# Side-chain replacements in a minibinder against a Zobellia BLUF domain protein

The target is a BLUF domain-containing protein from Zobellia.

Target sequence: MYSLSYESIHNGQLREVEIEKIITKWREYNKANSITGCLMTYKHKCIQILEGPKDAIKALYNTIESDNRHHNTSIFSENPIDERAFPEFTMAYLPITLEGKDKSGFQRLKMNIAILSDFTNPVHTTAVLFWKKIKEYIDSDAASI

Starting binder sequence: MSELRKELVELLREKREEIKEEDPDYNPQLFMDFDFDLILVDSDGKKYRLDQDKVKIEEYVEQ

Predicted starting complex, target first:
């Protein structure tokens, strides 16, 4: 099996209904291709981890990279894996926005990110770096709140 | 802190196992809502919310 994590800048301004359709389509595709993973969106950032057969992961990444709903797509980790970190999730979805949130909302977010990191038990480097990237983005924005 | 986090993780794992036992071919859906609550969805579409303030997981009905 193979895993790949990337970041990108989404072009934004999708309505919630449009996002739900995109997520549903990705979950159907991922189930059909034995792909698991997690997508986090934070401000204009997308951070995603994919796990599955190497050829399927590479084909999906090529599709993602050419998708005009985001840009500046960059892989920050990829490697062969023996065990999935997200074995039962065709795509976990973490839409994060701090607009209208106070300090207690931010503390709730940090706790739930920590819970998810422990829950998935990041058993490979790409999963560890996926959660590290997310924590770094959230922590850097905490300094501006 | 670490004991509370461990308890919350175990609640989430226990609910996932219950969902799998009810339908072994179903992969539970996981998402975070806009209030940052963690949501699991079972094969019937029932949503279960992890409440970190009350330290429990329970069926969640959206308004």
């Amino acid at each position: 099996m193979y895993s790949l994590s990337y970041e990108s800048i989404h072009n934004g301004q999708l309505r919630e209904v449009e996002i739900e359709k995109i997520i549903t389509k990705w979950r159907e595709y991922n189930k059909a291709n034995s792909i698991t993973g997690c997508l986090m969106t934070y401000k204009h950032k997308c951070i995603q981890i994919l796990e599955g057969p190497k050829d399927a992961i590479k084909a999906l990444y090529n599709t993602i990279e050419s998708d005009n709903r985001h840009h500046n797509t960059s892989i920050f980790s990829e490697n062969p894996i023996d065990e999935r970190a997200f074995p039962e999730f065709t795509m976990a979805y973490l839409p994060i926005t701090l607009e209208g949130k106070d300090k207690s909302g931010f503390q709730r977010l940090k706790m739930n990110i920590a819970i998810l990191s422990d829950f998935t038990n990041p058993v490979h480097t790409t999963a560890v770096l996926f959660w590290k990237k997310i924590k770094e983005y959230i922590d850097s924005d905490a300094a501006s709140i | 802190m670490s004991e509370l986090r461990k308890e919350l993780v175990e609640l989430l794992r226990e609910k996932r196992e219950e969902i799998k036992e009810e339908d072994p071919d179903y992969n539970p859906q996981l998402f975070m809502d806009f209030d940052f609550d963690l949501i699991l969805v079972d094969s019937d579409g029932k949503k279960y919310r992890l409440d970190q303030d009350k330290v429990k997981i329970e069926e969640y009905v959206e308004q």

All structures and binding effects here are model predictions, and experiments might show something different.

## Trial 1: Leu12 to Phe, Arg13 to Glu, Leu40 to Ala

In the binder's first helix, Leu12 and Arg13 lay against target Phe119, and Arg13 hydrogen-bonded to the backbone of target Asp118. Leu40, in the second strand, grazed target Phe89. Replacing them with Phe, Glu and Ala gave a large predicted loss, and the starting design remained the current lead.

The binder could not be placed reliably on the target. Glu13 may have been unwelcome near the acidic Asp118, but the three effects could not be separated.

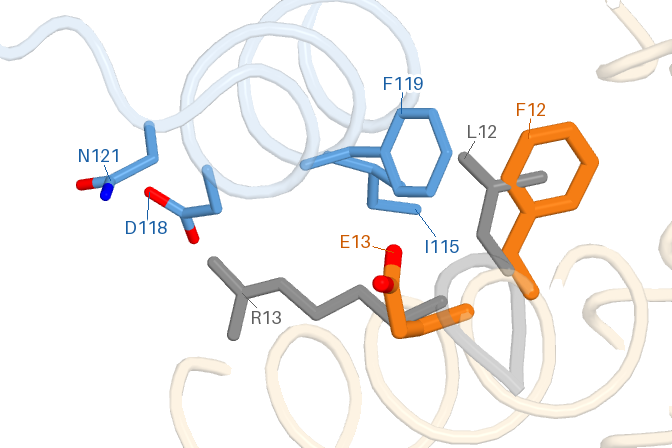
Arg13 to Glu and Leu12 to Phe near target Ile115, Asp118, Phe119 and Asn121, with old side chains gray, new ones orange and target residues blue. Throughout, dashed lines are the polar contacts of just the one model drawn; some don't hold up in repeat predictions, and the text doesn't count them.

## Trial 2: Asn27 to Met

Binder Asn27, in the loop before the first strand, touched target Glu88. Its replacement with Met outperformed the starting design in silico and became the current lead.

Met27 reached target Phe89 and Thr90 as well, and binder Pro28 met Glu88. The longer, nonpolar side chain probably covered this target loop better, outweighing a few packing contacts lost elsewhere.

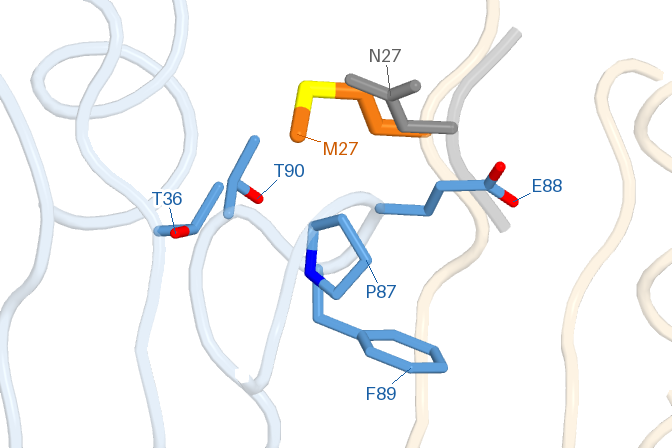
Asn27 to Met with target Thr36, Pro87, Glu88, Phe89 and Thr90.

## Trial 3: Phe31 to Met, Met32 to Trp, Phe34 to Gln

In the binder's first strand, Phe31 rested on target Tyr93, while Met32 paired backbones with Tyr93 and touched Leu94, Leu109 and Asn112. Binder Phe34, in the next loop, met target Thr97 and Lys101. With Met, Trp and Gln in these places, the design was about level with the current lead by the score and was not kept.

Trp32 spread onto target Met40, Pro95, Ile96 and Ile113, but the Tyr93 pairing disappeared. Met31 made only glancing contact, and Gln34 kept just a backbone hydrogen bond to Lys101. Gains and losses may have cancelled.

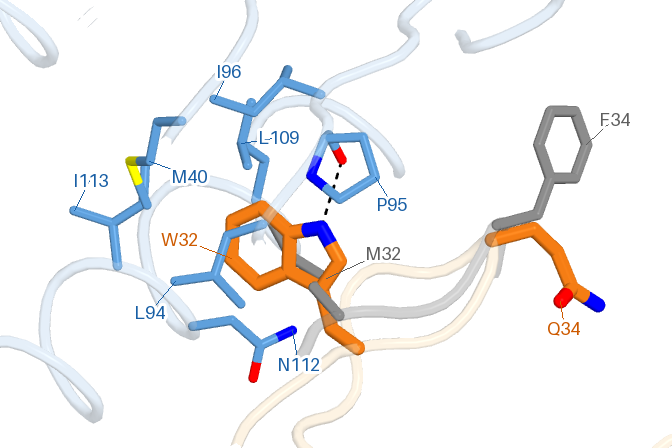
Met32 to Trp and Phe34 to Gln with target Met40, Leu94, Pro95, Ile96, Leu109, Asn112 and Ile113.

## Trial 4: Arg5 to Tyr, Asp35 to Asn

Binder Arg5, in the first helix, lay along target Met111 and Ala114 and formed a salt bridge with Asp118. The binder's loop residue Asp35 formed another with target Lys101. Changing them to Tyr and Asn was expected to reduce affinity, so the current lead stood.

Tyr5 added packing against target Ile115 and hydrogen bonds to Asp118 and the Ala114 backbone. Both salt bridges were gone, however, and the neutral contacts apparently did not compensate.

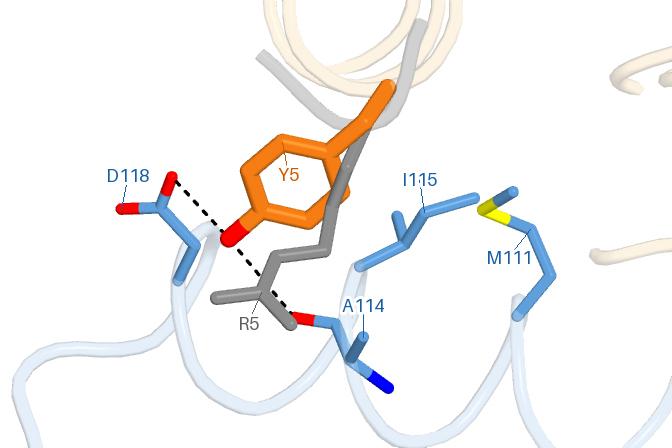
Arg5 to Tyr with target Met111, Ala114, Ile115 and Asp118.

## Trial 5: Leu8 to Phe, Leu12 to Phe

On the binder's first helix, Leu8 touched target Met111 and Ile115, and Leu12 touched target Phe119. The design with Phe at both positions was inferior by the score and was dropped.

Phe8 retained only Ile115, Phe12 found no new partner, and binder Gln52 lost its hydrogen bond to the backbone of target Arg108. The rings seemed to add bulk without improving the fit.

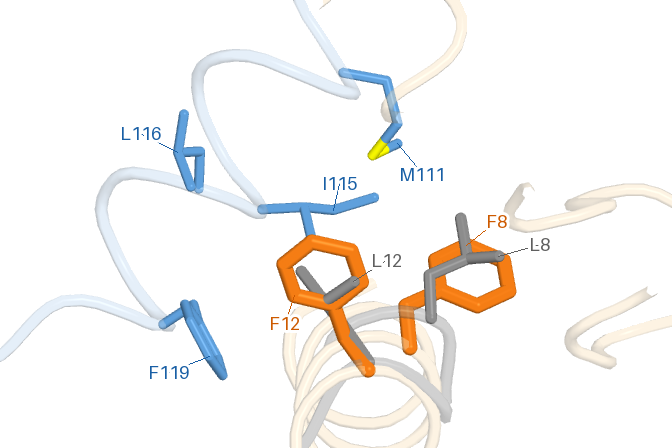
Leu12 to Phe and Leu8 to Phe with target Met111, Ile115, Leu116 and Phe119.

## Trial 6: Leu12 to Ser, Gln29 to Trp

Binder Leu12 sat against target Phe119, and Gln29, in the first strand, hydrogen-bonded to target Arg27. With Ser and Trp in their places, the design underperformed badly in silico, leaving the current lead unchanged.

No dependable binding arrangement emerged. Losing the nonpolar cover on Phe119 or crowding Arg27 with a large ring could each have contributed.

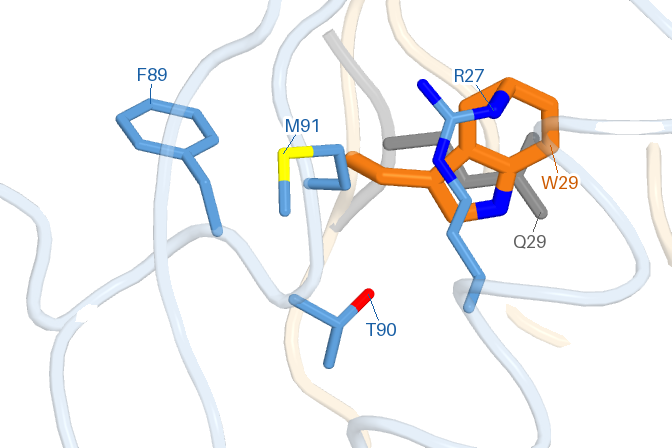
Gln29 to Trp with target Arg27, Phe89, Thr90 and Met91.

## Trial 7: Arg16 to Tyr

Binder Arg16, in the first helix, contacted target Glu88 and Phe119. A predicted gain followed its replacement with Tyr, which was carried forward.

Tyr16 kept both partners, added target Phe89 and hydrogen-bonded to the Glu88 backbone. Binder Arg13 traded its bond to the backbone of target Asp118 for one to the Phe119 backbone and formed a salt bridge with Glu88. Tyrosine plausibly suited this spot by offering a ring to the two phenylalanines and a hydroxyl to the backbone.

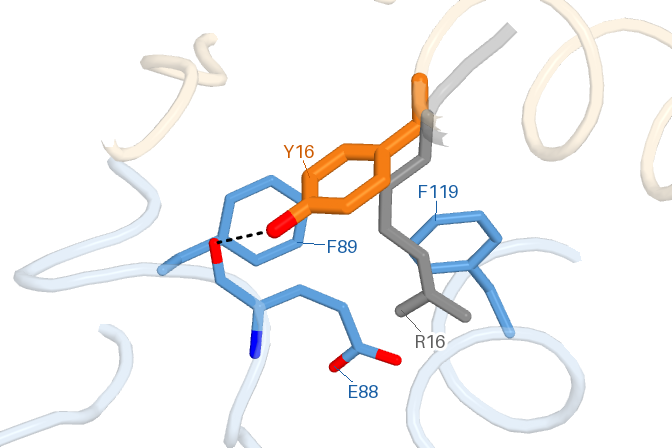
Arg16 to Tyr with target Glu88, Phe89 and Phe119.

## Trial 8: Leu8 to Tyr

Binder Leu8, which touched Met111 and Ile115 on the facing target helix, was replaced with Tyr. The result was inferior to the current lead by the score and was set aside.

Tyr8 touched the same residues. Farther away, binder Asp25 and Leu30 lost backbone hydrogen bonds to target Lys31 and Arg27, while other contacts formed. The ring may have shifted the binder, though its own contacts did not explain the result.

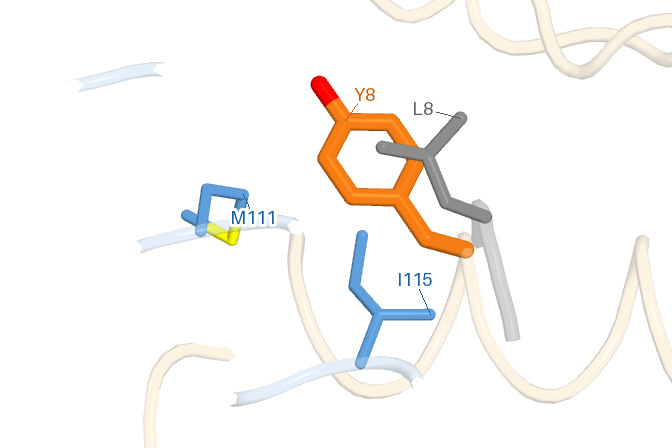
Leu8 to Tyr with target Met111 and Ile115.

## Trial 9: Phe31 to Glu, Phe36 to Gly

Binder Phe31 rested on target Tyr93. Phe36, in the second strand, lay among target Ile96, Leu98, Lys101, Gly105, Arg108 and Leu109, with a backbone hydrogen bond to Asn112. Changing them to Glu and Gly was expected to enhance affinity, and this design became the current lead.

Glu31 formed a salt bridge with target Arg27. Gly36 gave up all the packing but kept the backbone bond, and binder Asp37 gained a hydrogen bond to Asn112. The new polar contacts may have outweighed the lost rings, although neither replacement was tested alone.

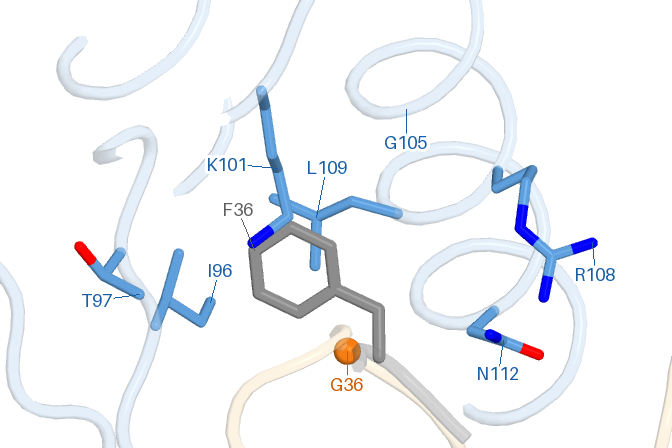
Phe36 to Gly with target Ile96, Thr97, Lys101, Gly105, Arg108, Leu109 and Asn112.

## Trial 10: Arg13 to Met

Binder Arg13 formed a salt bridge with target Glu88, lay against Phe119 and hydrogen-bonded to its backbone. Met in its place produced a large predicted loss and was not retained.

Met13 preserved only the packing, and binder Tyr16 switched from the backbone of Glu88 to its side chain. Arginine's charged, hydrogen-bonding tip evidently supplied something that a nonpolar chain could not.

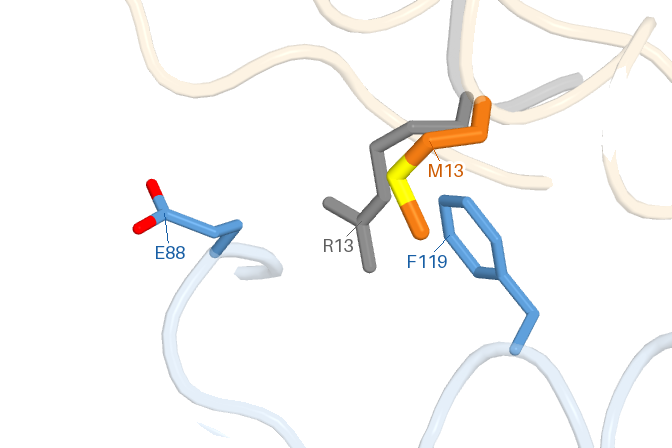
Arg13 to Met with target Glu88 and Phe119.

## Trial 11: Leu12 to Met, Gln29 to Glu

Binder Leu12 touched target Phe119, and binder Gln29 hydrogen-bonded to target Arg27. Replacement with Met and Glu left predicted affinity essentially unchanged, and the current lead stayed.

Met12 still met Phe119, while Glu29 turned the hydrogen bond into a salt bridge. Both probably did much the same job as their predecessors.

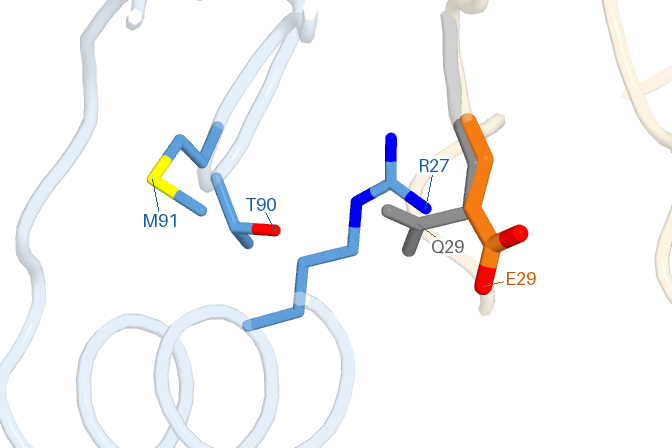
Gln29 to Glu with target Arg27, Thr90 and Met91.

## Trial 12: Leu8 to Tyr, Gln29 to Ala, Asp37 to Asn

Binder Leu8 now touched target Ile115, and Gln29 bonded to target Arg27. Asp37, in the binder's second strand, formed a salt bridge with target Arg108 and a hydrogen bond with Asn112. The combination of Tyr, Ala and Asn was far inferior by the score and was discarded.

Tyr8 added target Met111, but Ala29 and Asn37 merely brushed Arg27 and Asn112. Removing the polar links to both target arginines was a likely cause, though Tyr8 may have shared in the cost.

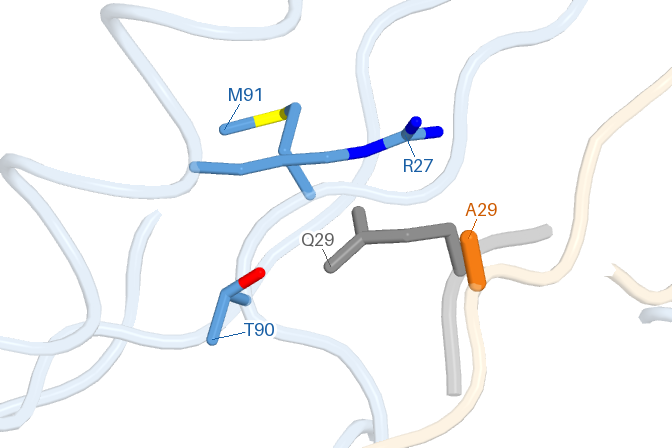
Gln29 to Ala with target Arg27, Thr90 and Met91.

## Trial 13: Leu38 to Phe

From the binder's second strand, Leu38 pressed against target Asn112 and Ile115. Phe here was expected to reduce affinity sharply, so Leu stayed.

Phe38 also reached target Leu116, but binder Leu30 and Met32 lost their backbone pairing with target Tyr93. The larger ring probably wedged the paired strands apart.

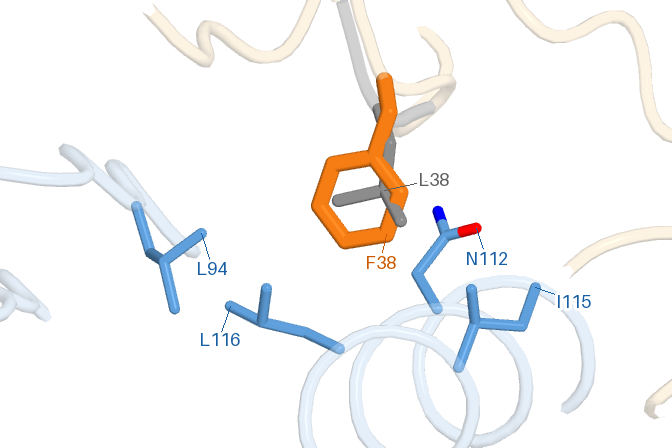
Leu38 to Phe with target Leu94, Asn112, Ile115 and Leu116.

## Trial 14: Leu30 to Phe

Binder Leu30, in the first strand, nestled against target Phe89, Ala92 and Leu116, and its backbone bonded to Arg27 and Tyr93. The Phe variant underperformed the current lead in silico and was not adopted.

Phe30 picked up target Leu94 and Phe119 but lost Ala92 and its backbone bonds. Binder Arg13 also lost its salt bridge with target Glu88. The extra bulk seemed to displace the strand and disturb the neighboring polar contacts.

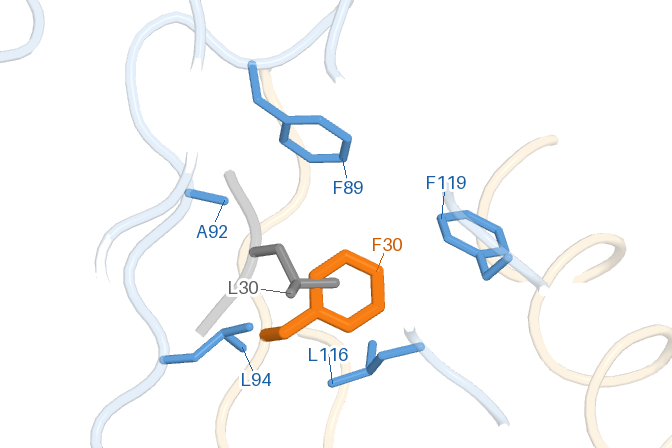
Leu30 to Phe with target Phe89, Ala92, Leu94, Leu116 and Phe119.

## Trial 15: Arg5 to Ile

Binder Arg5 touched target Met111 and Ala114 and paired with Asp118. Replacing it with Ile brought a large predicted loss, and the current lead was kept.

Ile5 met Met111 and Ile115 but offered nothing to Asp118. Together with the earlier Tyr variant, this suggested that the positive charge mattered more than nonpolar packing here.

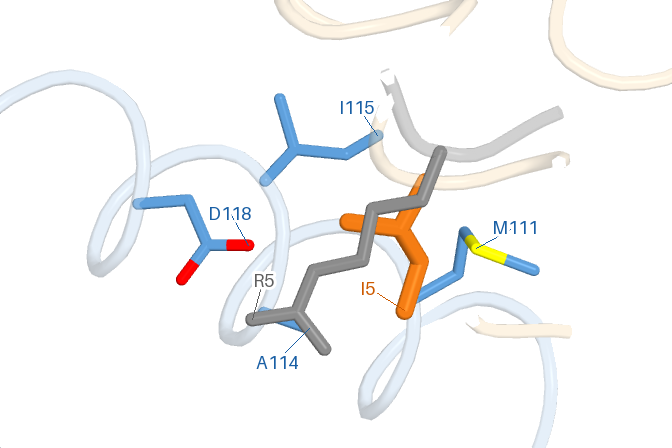
Arg5 to Ile with target Met111, Ala114, Ile115 and Asp118.

## Trial 16: Leu8 to Tyr, Gln52 to Leu, Glu62 to Pro

Binder Leu8 touched target Ile115. The binder's loop residue Gln52 lay against target Arg108 and Met111, hydrogen-bonding to Asn112 and the Arg108 backbone, while Glu62 had no stable contact. With Tyr, Leu and Pro, the design was superior by the score and became the current lead.

Leu52 made nonpolar contact with Met111 and Asn112, and binder Leu38 reached target Leu116. Tyr8 touched only Ile115, and Pro62 stayed clear of the interface. Because Tyr8 alone had underperformed in an earlier background, Leu52 was a plausible contributor, but its effect was not isolated.

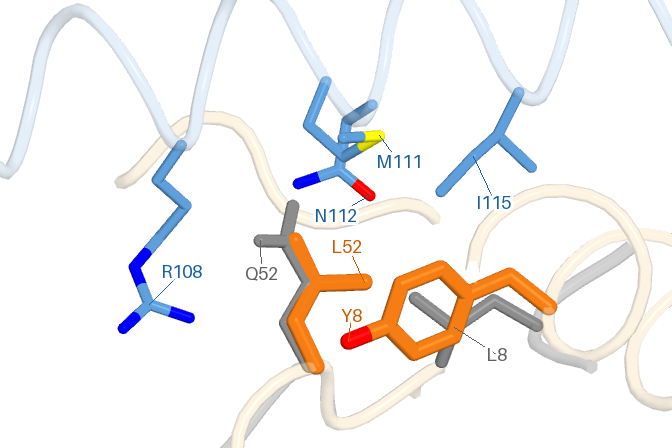
Gln52 to Leu and Leu8 to Tyr with target Arg108, Met111, Asn112 and Ile115.

## Trial 17: Tyr16 to Val, Leu52 to His

Binder Tyr16 contacted target Glu88, Phe89 and Phe119, and binder Leu52 touched target Met111 and Asn112. Changing them to Val and His was expected to reduce affinity greatly, and neither was kept.

Val16 reached only Phe119, and binder Arg13 lost its salt bridge with Glu88. His52 touched target Arg108 and hydrogen-bonded to Asn112, while binder Asp37 lost its own bond to Asn112. The weakened hold on Glu88 was a likely cause, though His52 may have added to it.

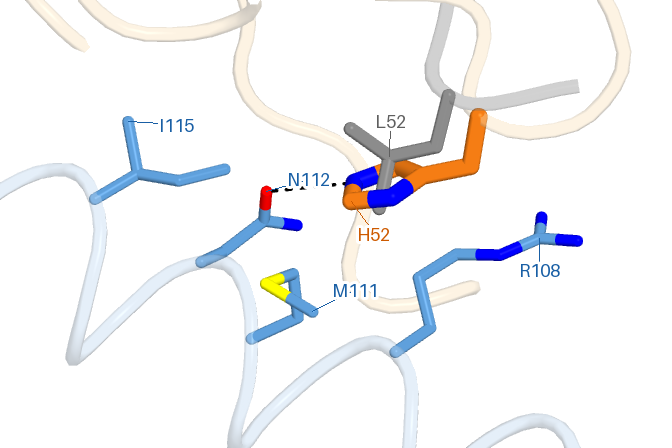
Leu52 to His with target Arg108, Met111, Asn112 and Ile115.

## The final design

The best design came from trial 16 and carried Leu8 to Tyr, Arg16 to Tyr, Asn27 to Met, Phe31 to Glu, Phe36 to Gly, Gln52 to Leu and Glu62 to Pro. It was far superior to the start by the score, with a confidently predicted interface.

Final binder sequence: MSELRKEYVELLREKYEEIKEEDPDYMPQLEMDFDGDLILVDSDGKKYRLDLDKVKIEEYVPQ

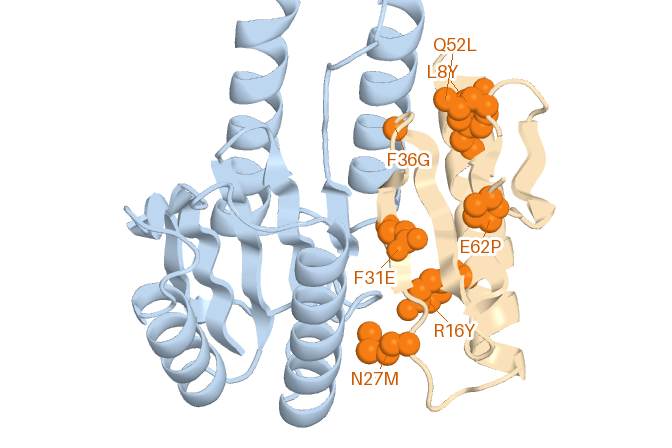
The whole final complex, with the target pale blue, the binder pale orange and side chains that differ from the start as orange spheres.

## What the predictions favored for this target

The predictions favored arginine at binder positions 5 and 13, facing target Asp118 and Glu88. Around target Glu88 and Phe89, binder Tyr16 and Met27 each gave a predicted gain alone. Target Phe119 was suited by Leu or, apparently, Met at binder position 12.

Binder Leu30 and Met32 paired backbones with target Tyr93, and the predictions preferred Leu to Phe at positions 30 and 38. With less certainty, they favored Gln or Glu at binder position 29 for target Arg27, and Asp at position 37 for target Arg108 and Asn112. Binder Glu31, Gly36 and Leu52 were supported only in combinations, and Tyr8 and Pro62 had no demonstrated benefit of their own.

The changes to avoid, by these predictions, were removing the charge of either helix arginine and adding bulk that disrupted the strand pairing, even when the new side chain touched more of the target.